Side-chain replacements in a minibinder against a DUF2513 protein

The target is a DUF2513 domain-containing protein from Negativicutes.

Target sequence: MKLDYDLIRDLLIKTEEMTDGVSGYVFNNYCLSFKDVERIKLRYHLKYLYNIGFIESLSKCNSTNIERLVIIDITPAGREYLDNIRNISVWNKTKSIIYKFGSPVTVSMVSNIAASLVKHSLGLG

Starting binder sequence: SPERERIKAAHAKVMDLIFDAEERGSDEGLDERIKALAKEMTLKANESLRRLHKKNAEGSPLIAQAFKLAEVRVKEVKASGGNN

Predicted structure:
Amino acid sequence: MKLDYDLIRDLLIKTEEMTDGVSGYVFNNYCLSFKDVERIKLRYHLKYLYNIGFIESLSKCNSTNIERLVIIDITPAGREYLDNIRNISVWNKTKSIIYKFGSPVTVSMVSNIAASLVKHSLGLG
Amino acid sequence: SPERERIKAAHAKVMDLIFDAEERGSDEGLDERIKALAKEMTLKANESLRRLHKKNAEGSPLIAQAFKLAEVRVKEVKASGGNN
Repeated sequence: MKLDYDLIRDLLIKTEEMTDGVSGYVFNNYCLSFKDVERIKLRYHLKYLYNIGFIESLSKCNSTNIERLVIIDITPAGREYLDNIRNISVWNKTKSIIYKFGSPVTVSMVSNIAASLVKHSLGLG
Repeated sequence: SPERERIKAAHAKVMDLIFDAEERGSDEGLDERIKALAKEMTLKANESLRRLHKKNAEGSPLIAQAFKLAEVRVKEVKASGGNN
């Protein structure tokens, strides 16, 4: 499944809002829904975020128990990524660059594009 | 921190009971087991479990049931003057 980088951003924002390192939040369990996203797509993206170390879970998860995922925090790596793409103007410009190429990009590439745009925007004042 | 890890471990036990009940398709005995765990958990752990309830309970009747029991326990401890 292709990564939906808008969904990744939305999930990280929601994780930051709903968690405090102790209290958990459950997206993809027992009929939870998020922004009318199909459950298969939501499950795929939550599994991806867990596997790349952007979200912290209450208990260790793998491919067989990801449906038991309880998110308790955003990780330092997840926060660094979110901070690069948090600003909506930066995010919209980042998306425009990514979609112009018509190819999938990595989370690293997305982060690097956004960080570069932040740097240039500060220079434009 | 050791305290944060103890709270996480307590939550994991409660969530495992809930997930097991969901897989069984039955909440038989769930209230008694969660009530017993809530008595063994610290006030901080019960307060953390209670905060999780409202945001997750709308999608899961079993989560709502478990967190209602944690809320009762917090009220009992505070009513008895046991704030720690």

All structures and binding outcomes described here are computed rather than measured.

Round 1. The starting design, the first incumbent, receives R4N/R51Y. Binder R4, in helix 1, forms a salt bridge with target E56, hydrogen-bonds to the backbone of G21 and rests against V22; binder R51, in helix 3, grazes target S23. The modelled interaction gets much weaker, and no reliable pose emerges. Asparagine is probably too short, and lacks the charge, to stand in for R4, although the tyrosine may also contribute.

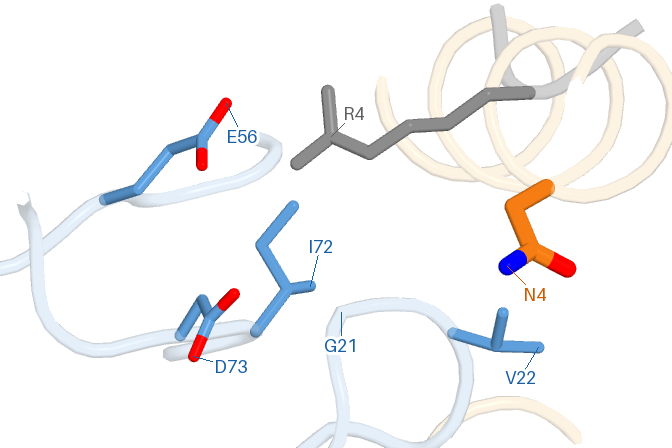
R4N near target G21, V22 and E56, with the old side chain gray, the new one orange and target residues blue. Dashes in these pictures mark polar contacts in a single prediction; some don't hold up in repeat predictions, and the text doesn't count them.

Round 2. S48A/F67E changes a helix 3 serine that brushes target V22 and S23, and a helix 4 phenylalanine with no persistent target contact. The calculation strongly disfavors the pair and cannot place the binder with confidence. The contacts do not explain this; exchanging an aromatic ring for a charge may disturb the binder's own fold.

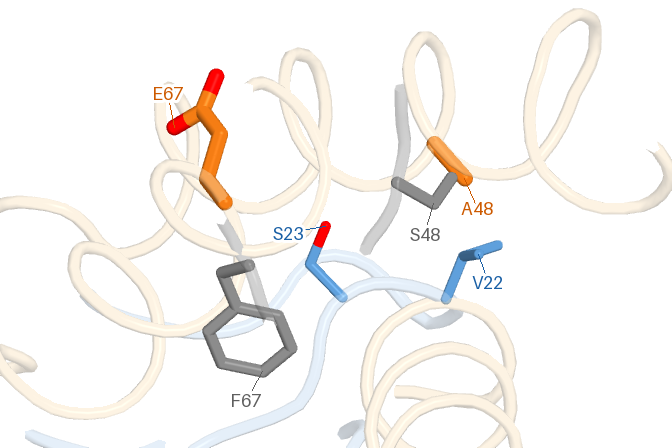
S48A/F67E overlaid on the incumbent's pose, with target V22 and S23.

Round 3. In H11N/K78E, the helix 1 histidine hydrogen-bonds to the backbone of target V22 and lies against L58, while the helix 4 lysine has no regular partner on the target. A large predicted loss follows, with the binding mode unresolved. The smaller asparagine may fail to span the same gap, but the charge reversal could also matter.

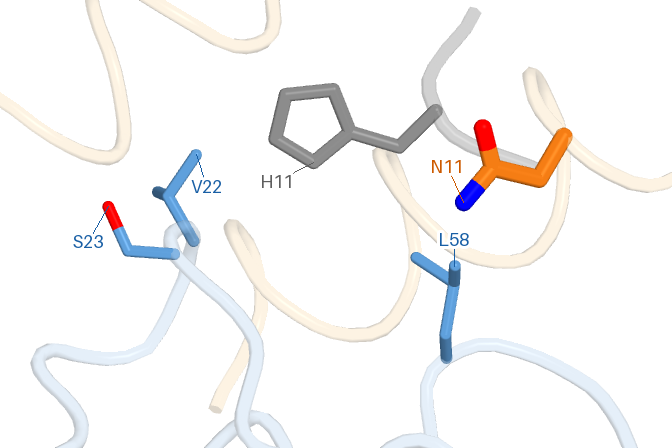
H11N overlaid on the incumbent's pose, with target V22, S23 and L58.

Round 4. H11M/L52H replaces the same histidine together with binder L52, which sits in helix 3 against target G24. Predicted affinity falls, and the pose is uncertain. Methionine cannot reproduce the histidine's hydrogen bond, and a polar ring may fit less well than leucine against the target's glycine.

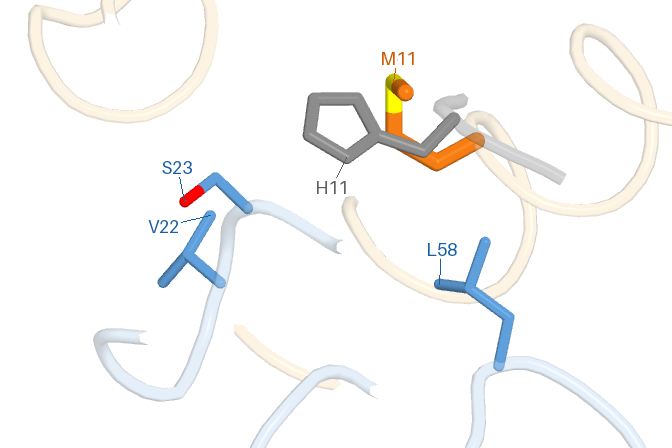
H11M beside target V22, S23 and L58.

Round 5. F19G/E22Y alters the far end of helix 1, where binder F19 contacts target N29, Y30, R68 and V70, and binder E22 also meets Y30. The change is predicted to be highly deleterious, leaving no dependable arrangement. Glycine removes a broad packing surface and tends to loosen helices, a likely cost whatever the tyrosine does.

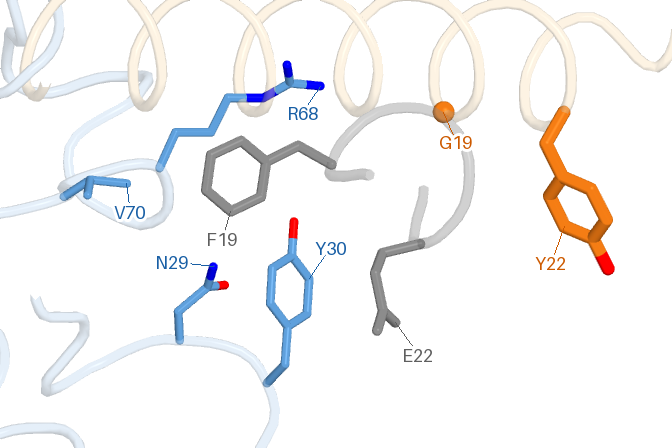
F19G/E22Y overlaid on the incumbent's pose, with target N29, Y30, R68 and V70.

Round 6. R51Y/K55W makes two basic residues of helix 3 aromatic. The arginine lightly touches target S23, and the lysine lies along target M18 and Y25. Predicted affinity falls steeply, and the new contacts cannot be trusted. Rigid rings may follow this target surface less easily than flexible, charged chains do.

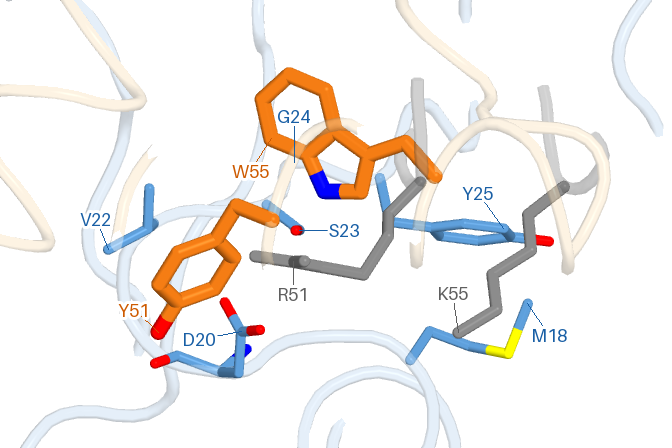
R51Y/K55W overlaid on the incumbent's pose, with target M18, D20, S23 and Y25.

Round 7. L52Y/N56M replaces the leucine facing target G24 and a helix 3 asparagine that hydrogen-bonds to the backbone of target G24 and V26 while touching Y25. The result is a large predicted loss without a settled pose. An amide can both donate and accept backbone hydrogen bonds, so methionine is plausibly a poor substitute; tyrosine may add crowding.

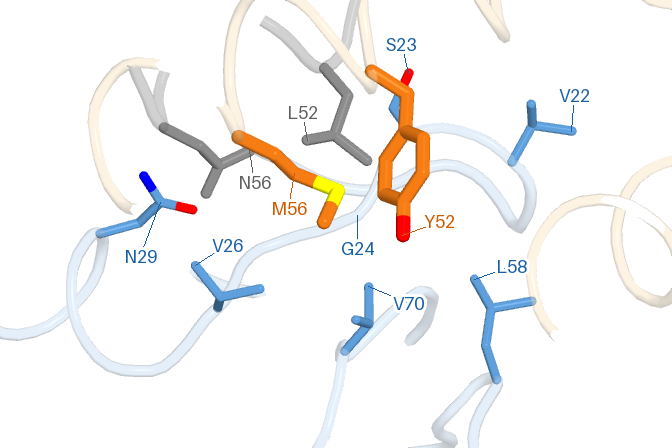
L52Y/N56M near target S23, G24, V26 and V70.

Round 8. N46L/S48A changes two helix 3 positions: binder N46 makes no lasting target contact, and binder S48 only skims target V22 and S23. The modelled interaction gets much stronger, and this variant becomes the incumbent. Neither new residue adds a contact. Elsewhere, binder R51 gains a salt bridge to target D20, binder K55 trades packing against target M18 for a backbone hydrogen bond with N29, and binder H11 loses its bond to target V22. The benefit seems indirect, perhaps because leucine and alanine both favor a helix.

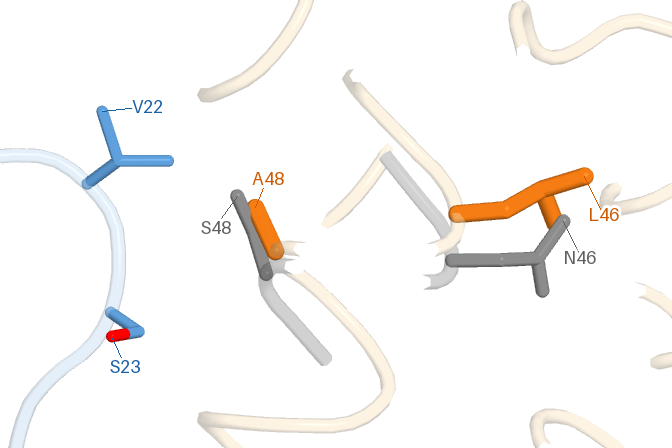
N46L/S48A with target V22 and S23.

Round 9. K8M/E58W is made on the new incumbent. Binder K8, in helix 1, pairs with target E56 and lies across L58 and I72; binder E58, in helix 3, just reaches target L32. The variant is strongly disfavored by the calculation and has no well-defined pose. Methionine mimics lysine's nonpolar stem but not its charged tip, so the missing salt bridge is a plausible cause, as is the tryptophan's bulk.

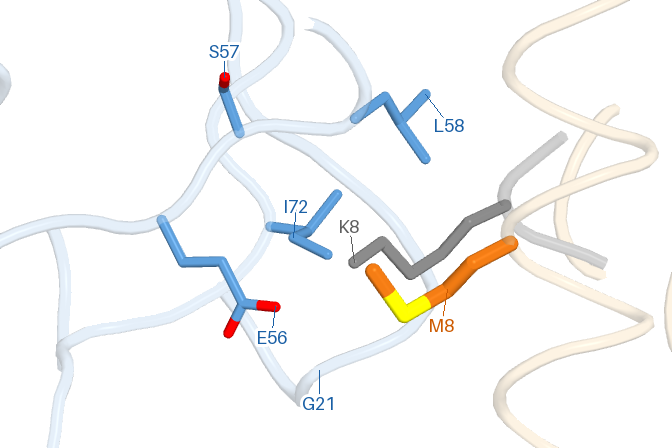
K8M beside target E56, L58 and I72.

Round 10. F19Q/N56E replaces the ring resting on target R68 and V70 and the amide bonded to the backbone of target G24 and V26. Predicted affinity drops sharply, with no credible placement of the binder. Glutamine offers less nonpolar surface and glutamate's side chain cannot donate a hydrogen bond, so both sites may suffer.

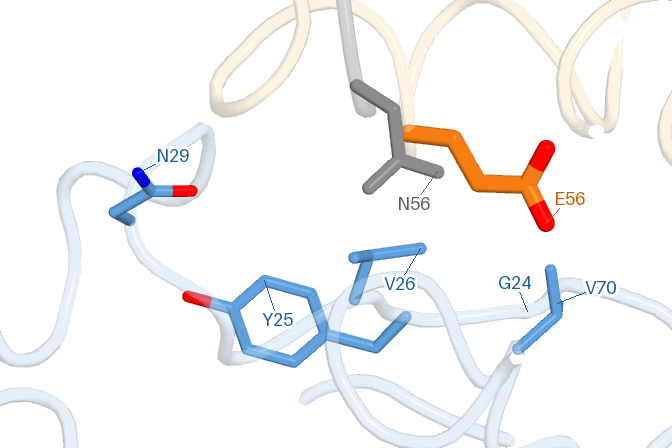
N56E beside target G24, Y25, V26 and N29.

Round 11. M15E/E23L acts on helix 1, where the methionine touches target L58 and V70 and the glutamate pairs with target R68. The modelled interaction weakens greatly, and its geometry becomes uncertain. Both replacements look mismatched, since one brings a charge to a nonpolar patch and the other withdraws a charge from an arginine.

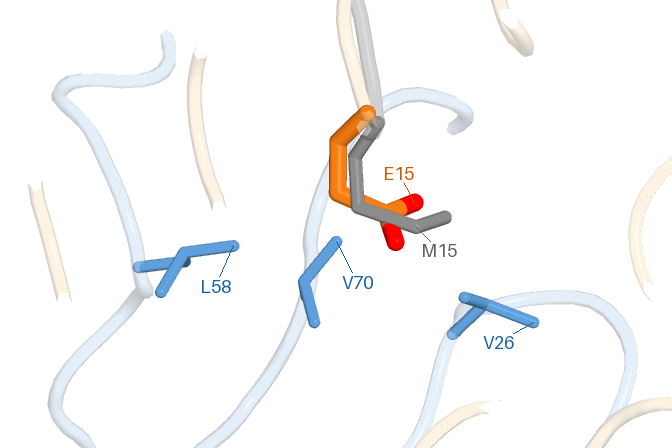
M15E overlaid on the incumbent's pose, with target V26, L58 and V70.

Round 12. F19A/G59N changes the phenylalanine over target R68 and V70 and a helix 3 glycine in marginal contact with target N28. This is predicted to be severely deleterious, and no convincing complex forms in the model. Glycine, glutamine and alanine at binder position 19 have now all accompanied large losses, suggesting that the ring matters, though none is tested alone.

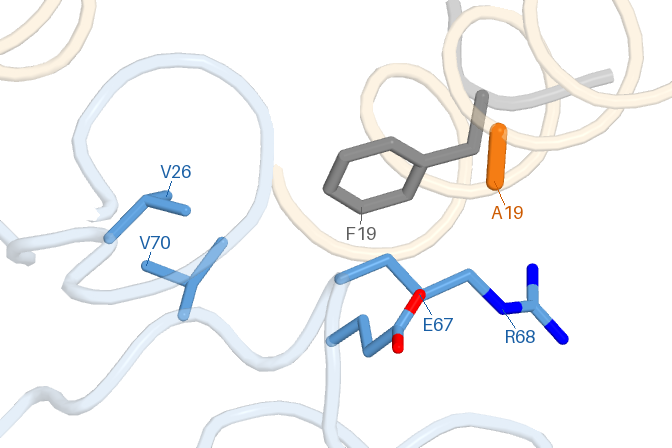
F19A near target V26, R68 and V70.

Round 13. A48Q/H53F returns to helix 3, where the alanine grazes target V22 and S23 and the histidine has no stable target contact. The calculation favors the pair, which is carried forward in a new incumbent. Binder Q48 now rests against target V22, while binder F53 remains off the interface. Binder R51 settles against target S23, and binder N56 takes over from K55 in making a backbone hydrogen bond with target N29. The gain could reflect glutamine's longer reach or phenylalanine's effect on packing within the binder.

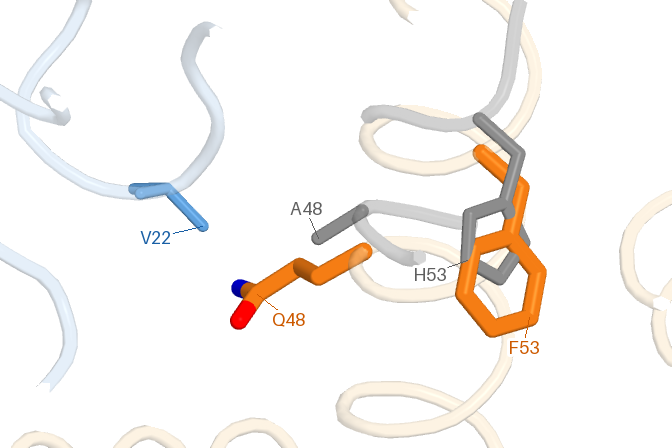
A48Q/H53F with target V22.

Round 14. E23D/S60L shortens the glutamate paired with target R68 and enlarges a loop serine that brushes target N29. A predicted loss results. Binder D23 keeps the salt bridge and binder L60 meets target N28, but despite some other added contacts, binder F19 leaves target V26, and binder R51 and L52 stop packing against target S23. Either replacement may nudge the helices out of their preferred seating.

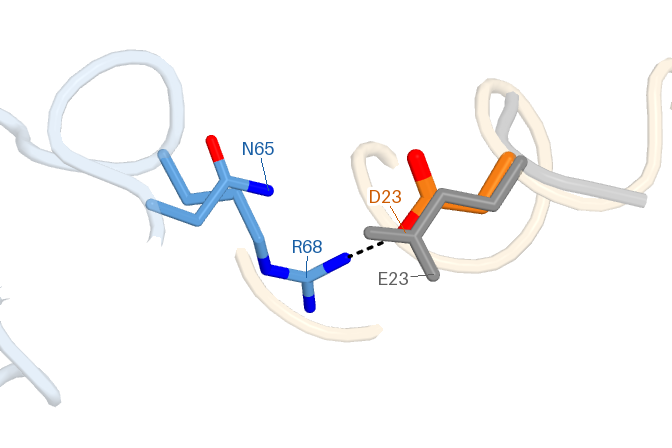
E23D near target N65 and R68.

Round 15. D16N/Q48A neutralizes a helix 1 aspartate paired with target R68 and trims the glutamine lying against target V22. The change is predicted to be neutral, and the incumbent stays. Binder N16 hydrogen-bonds to target R68, binder A48 makes a backbone hydrogen bond with target S23, and binder R4 gains a salt bridge to target D73. Neither original side chain appears essential; the binder's D20 and E23 may supply enough negative charge for the arginine.

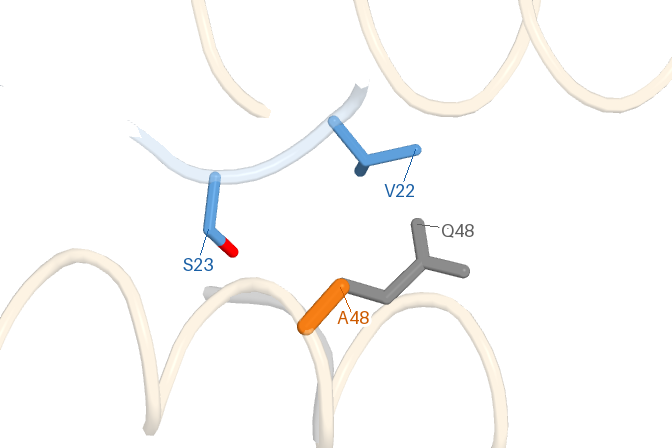
Q48A beside target V22 and S23.

Round 16. M15W/Q48L replaces the methionine against target L58 and the glutamine against target V22. Predicted affinity falls a long way. Binder W15 reaches target L58 and V70 and binder L48 meets target S23, but the pose shifts, parting binder F19 from target V26 and breaking binder K55's hydrogen bond to target S23. The indole may be too large for this site, although the leucine's share is unknown.

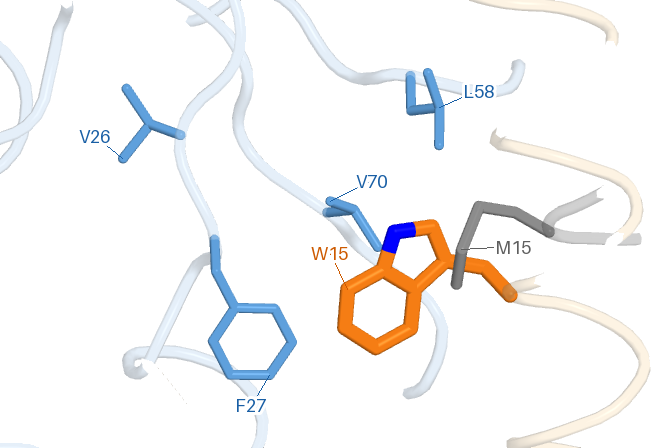
M15W among target V26, F27, L58 and V70.

Round 17. L52Y/E58F puts rings in helix 3, where the leucine contacts target S23 and G24 and the glutamate skims target N29. The calculation heavily disfavors them. Binder Y52 extends from target G24 to V70 and binder F58 finds target L32, yet binder F19, R51 and K55 lose their packing against target V26, S23 and Y25, respectively. As in round 7, tyrosine may need more room than position 52 offers.

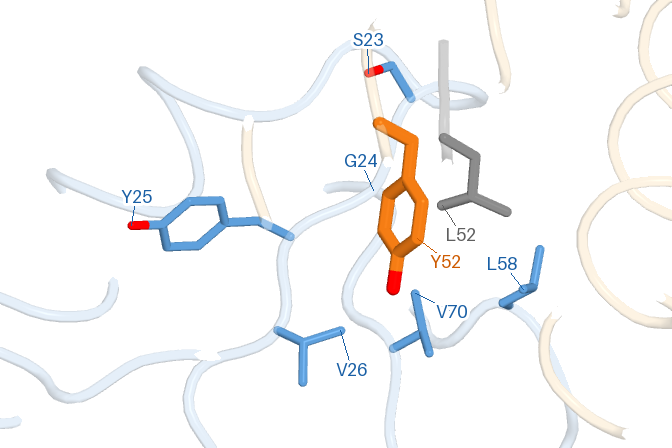
L52Y near target S23, G24, Y25 and V70.

Round 18. L46N/Q48S restores two starting residues, replacing a leucine without persistent target contact and the glutamine on target V22. Predicted affinity is essentially unchanged, so the incumbent is retained. Neither restored residue holds a target contact, and the pose shifts: binder R4, I7 and K8 gather on target V22, while R4 and K8 give up their salt bridges to target E56. This variant differs from the start only by H53F, so that replacement appears sufficient for much of the predicted gain, presumably acting through the binder's own structure.

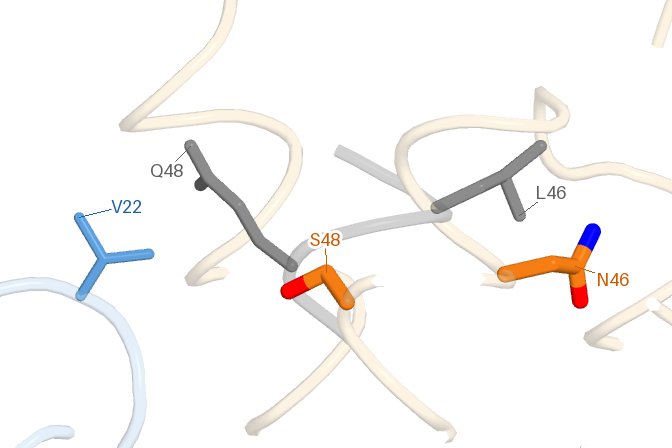
L46N/Q48S with target V22.

Round 19. E28K/E71K reverses charges in a binder loop and in helix 4, at positions with no sustained target contact. The modelled interaction is about as strong as before, and the replacements are not kept. The lysines also stay clear of the target, which probably explains the tolerance.

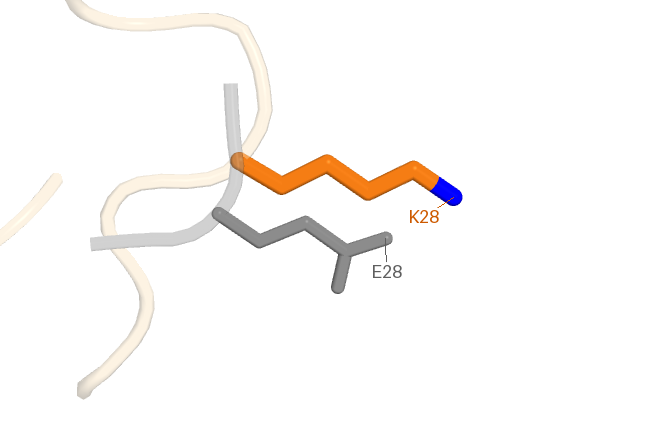
E28K, with no target residue close enough to be drawn.

The best design overall is the incumbent from round 13. It carries N46L/S48Q/H53F relative to the start, with a large predicted gain and a confidently modelled interface.

Final binder sequence: SPERERIKAAHAKVMDLIFDAEERGSDEGLDERIKALAKEMTLKALEQLRRLFKKNAEGSPLIAQAFKLAEVRVKEVKASGGNN

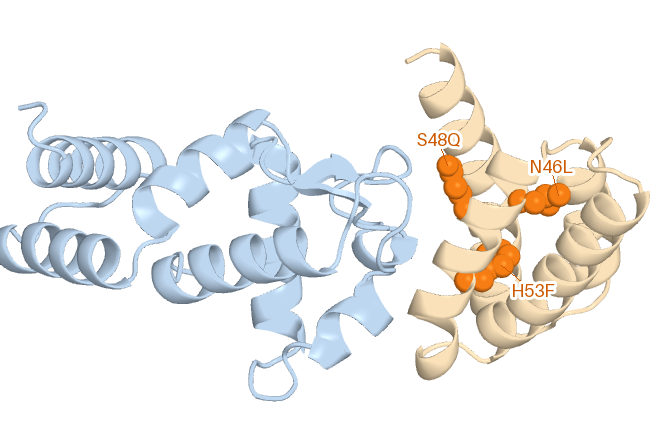
The final complex, with the target pale blue, the binder pale orange and side chains that differ from the start as orange spheres.

The predictions favor a binder that meets this target with two helices. On helix 1, long basic side chains at 4 and 8 face target E56, although a shifted pose manages without those salt bridges. Binder H11, A12 and M15 cover target L58, an aromatic ring at 19 lies over target V26, R68 and V70, and acidic residues at 16, 20 and 23 surround target R68, with an amide tolerated at 16.

On helix 3, the predictions favor an arginine at 51 for target D20, a leucine at 52 against target S23 and G24, a flexible lysine at 55 along target S23 to Y25, and an asparagine at 56 to hydrogen-bond with the target backbone. Position 48 accepts serine, alanine or glutamine. Phenylalanine at 53, and possibly leucine at 46, seem to help without steady target contact.

The calculation disfavors variants that remove the ring at 19, replace the binder's H11 or N56, strip the charge from 4 or 8, put a charge at 15, or bring large rings to 15, 51, 52 or 55. Because replacements come in pairs, these individual preferences remain inferences. Overall, the predicted gains come from keeping the main contact residues and adjusting the helix around them.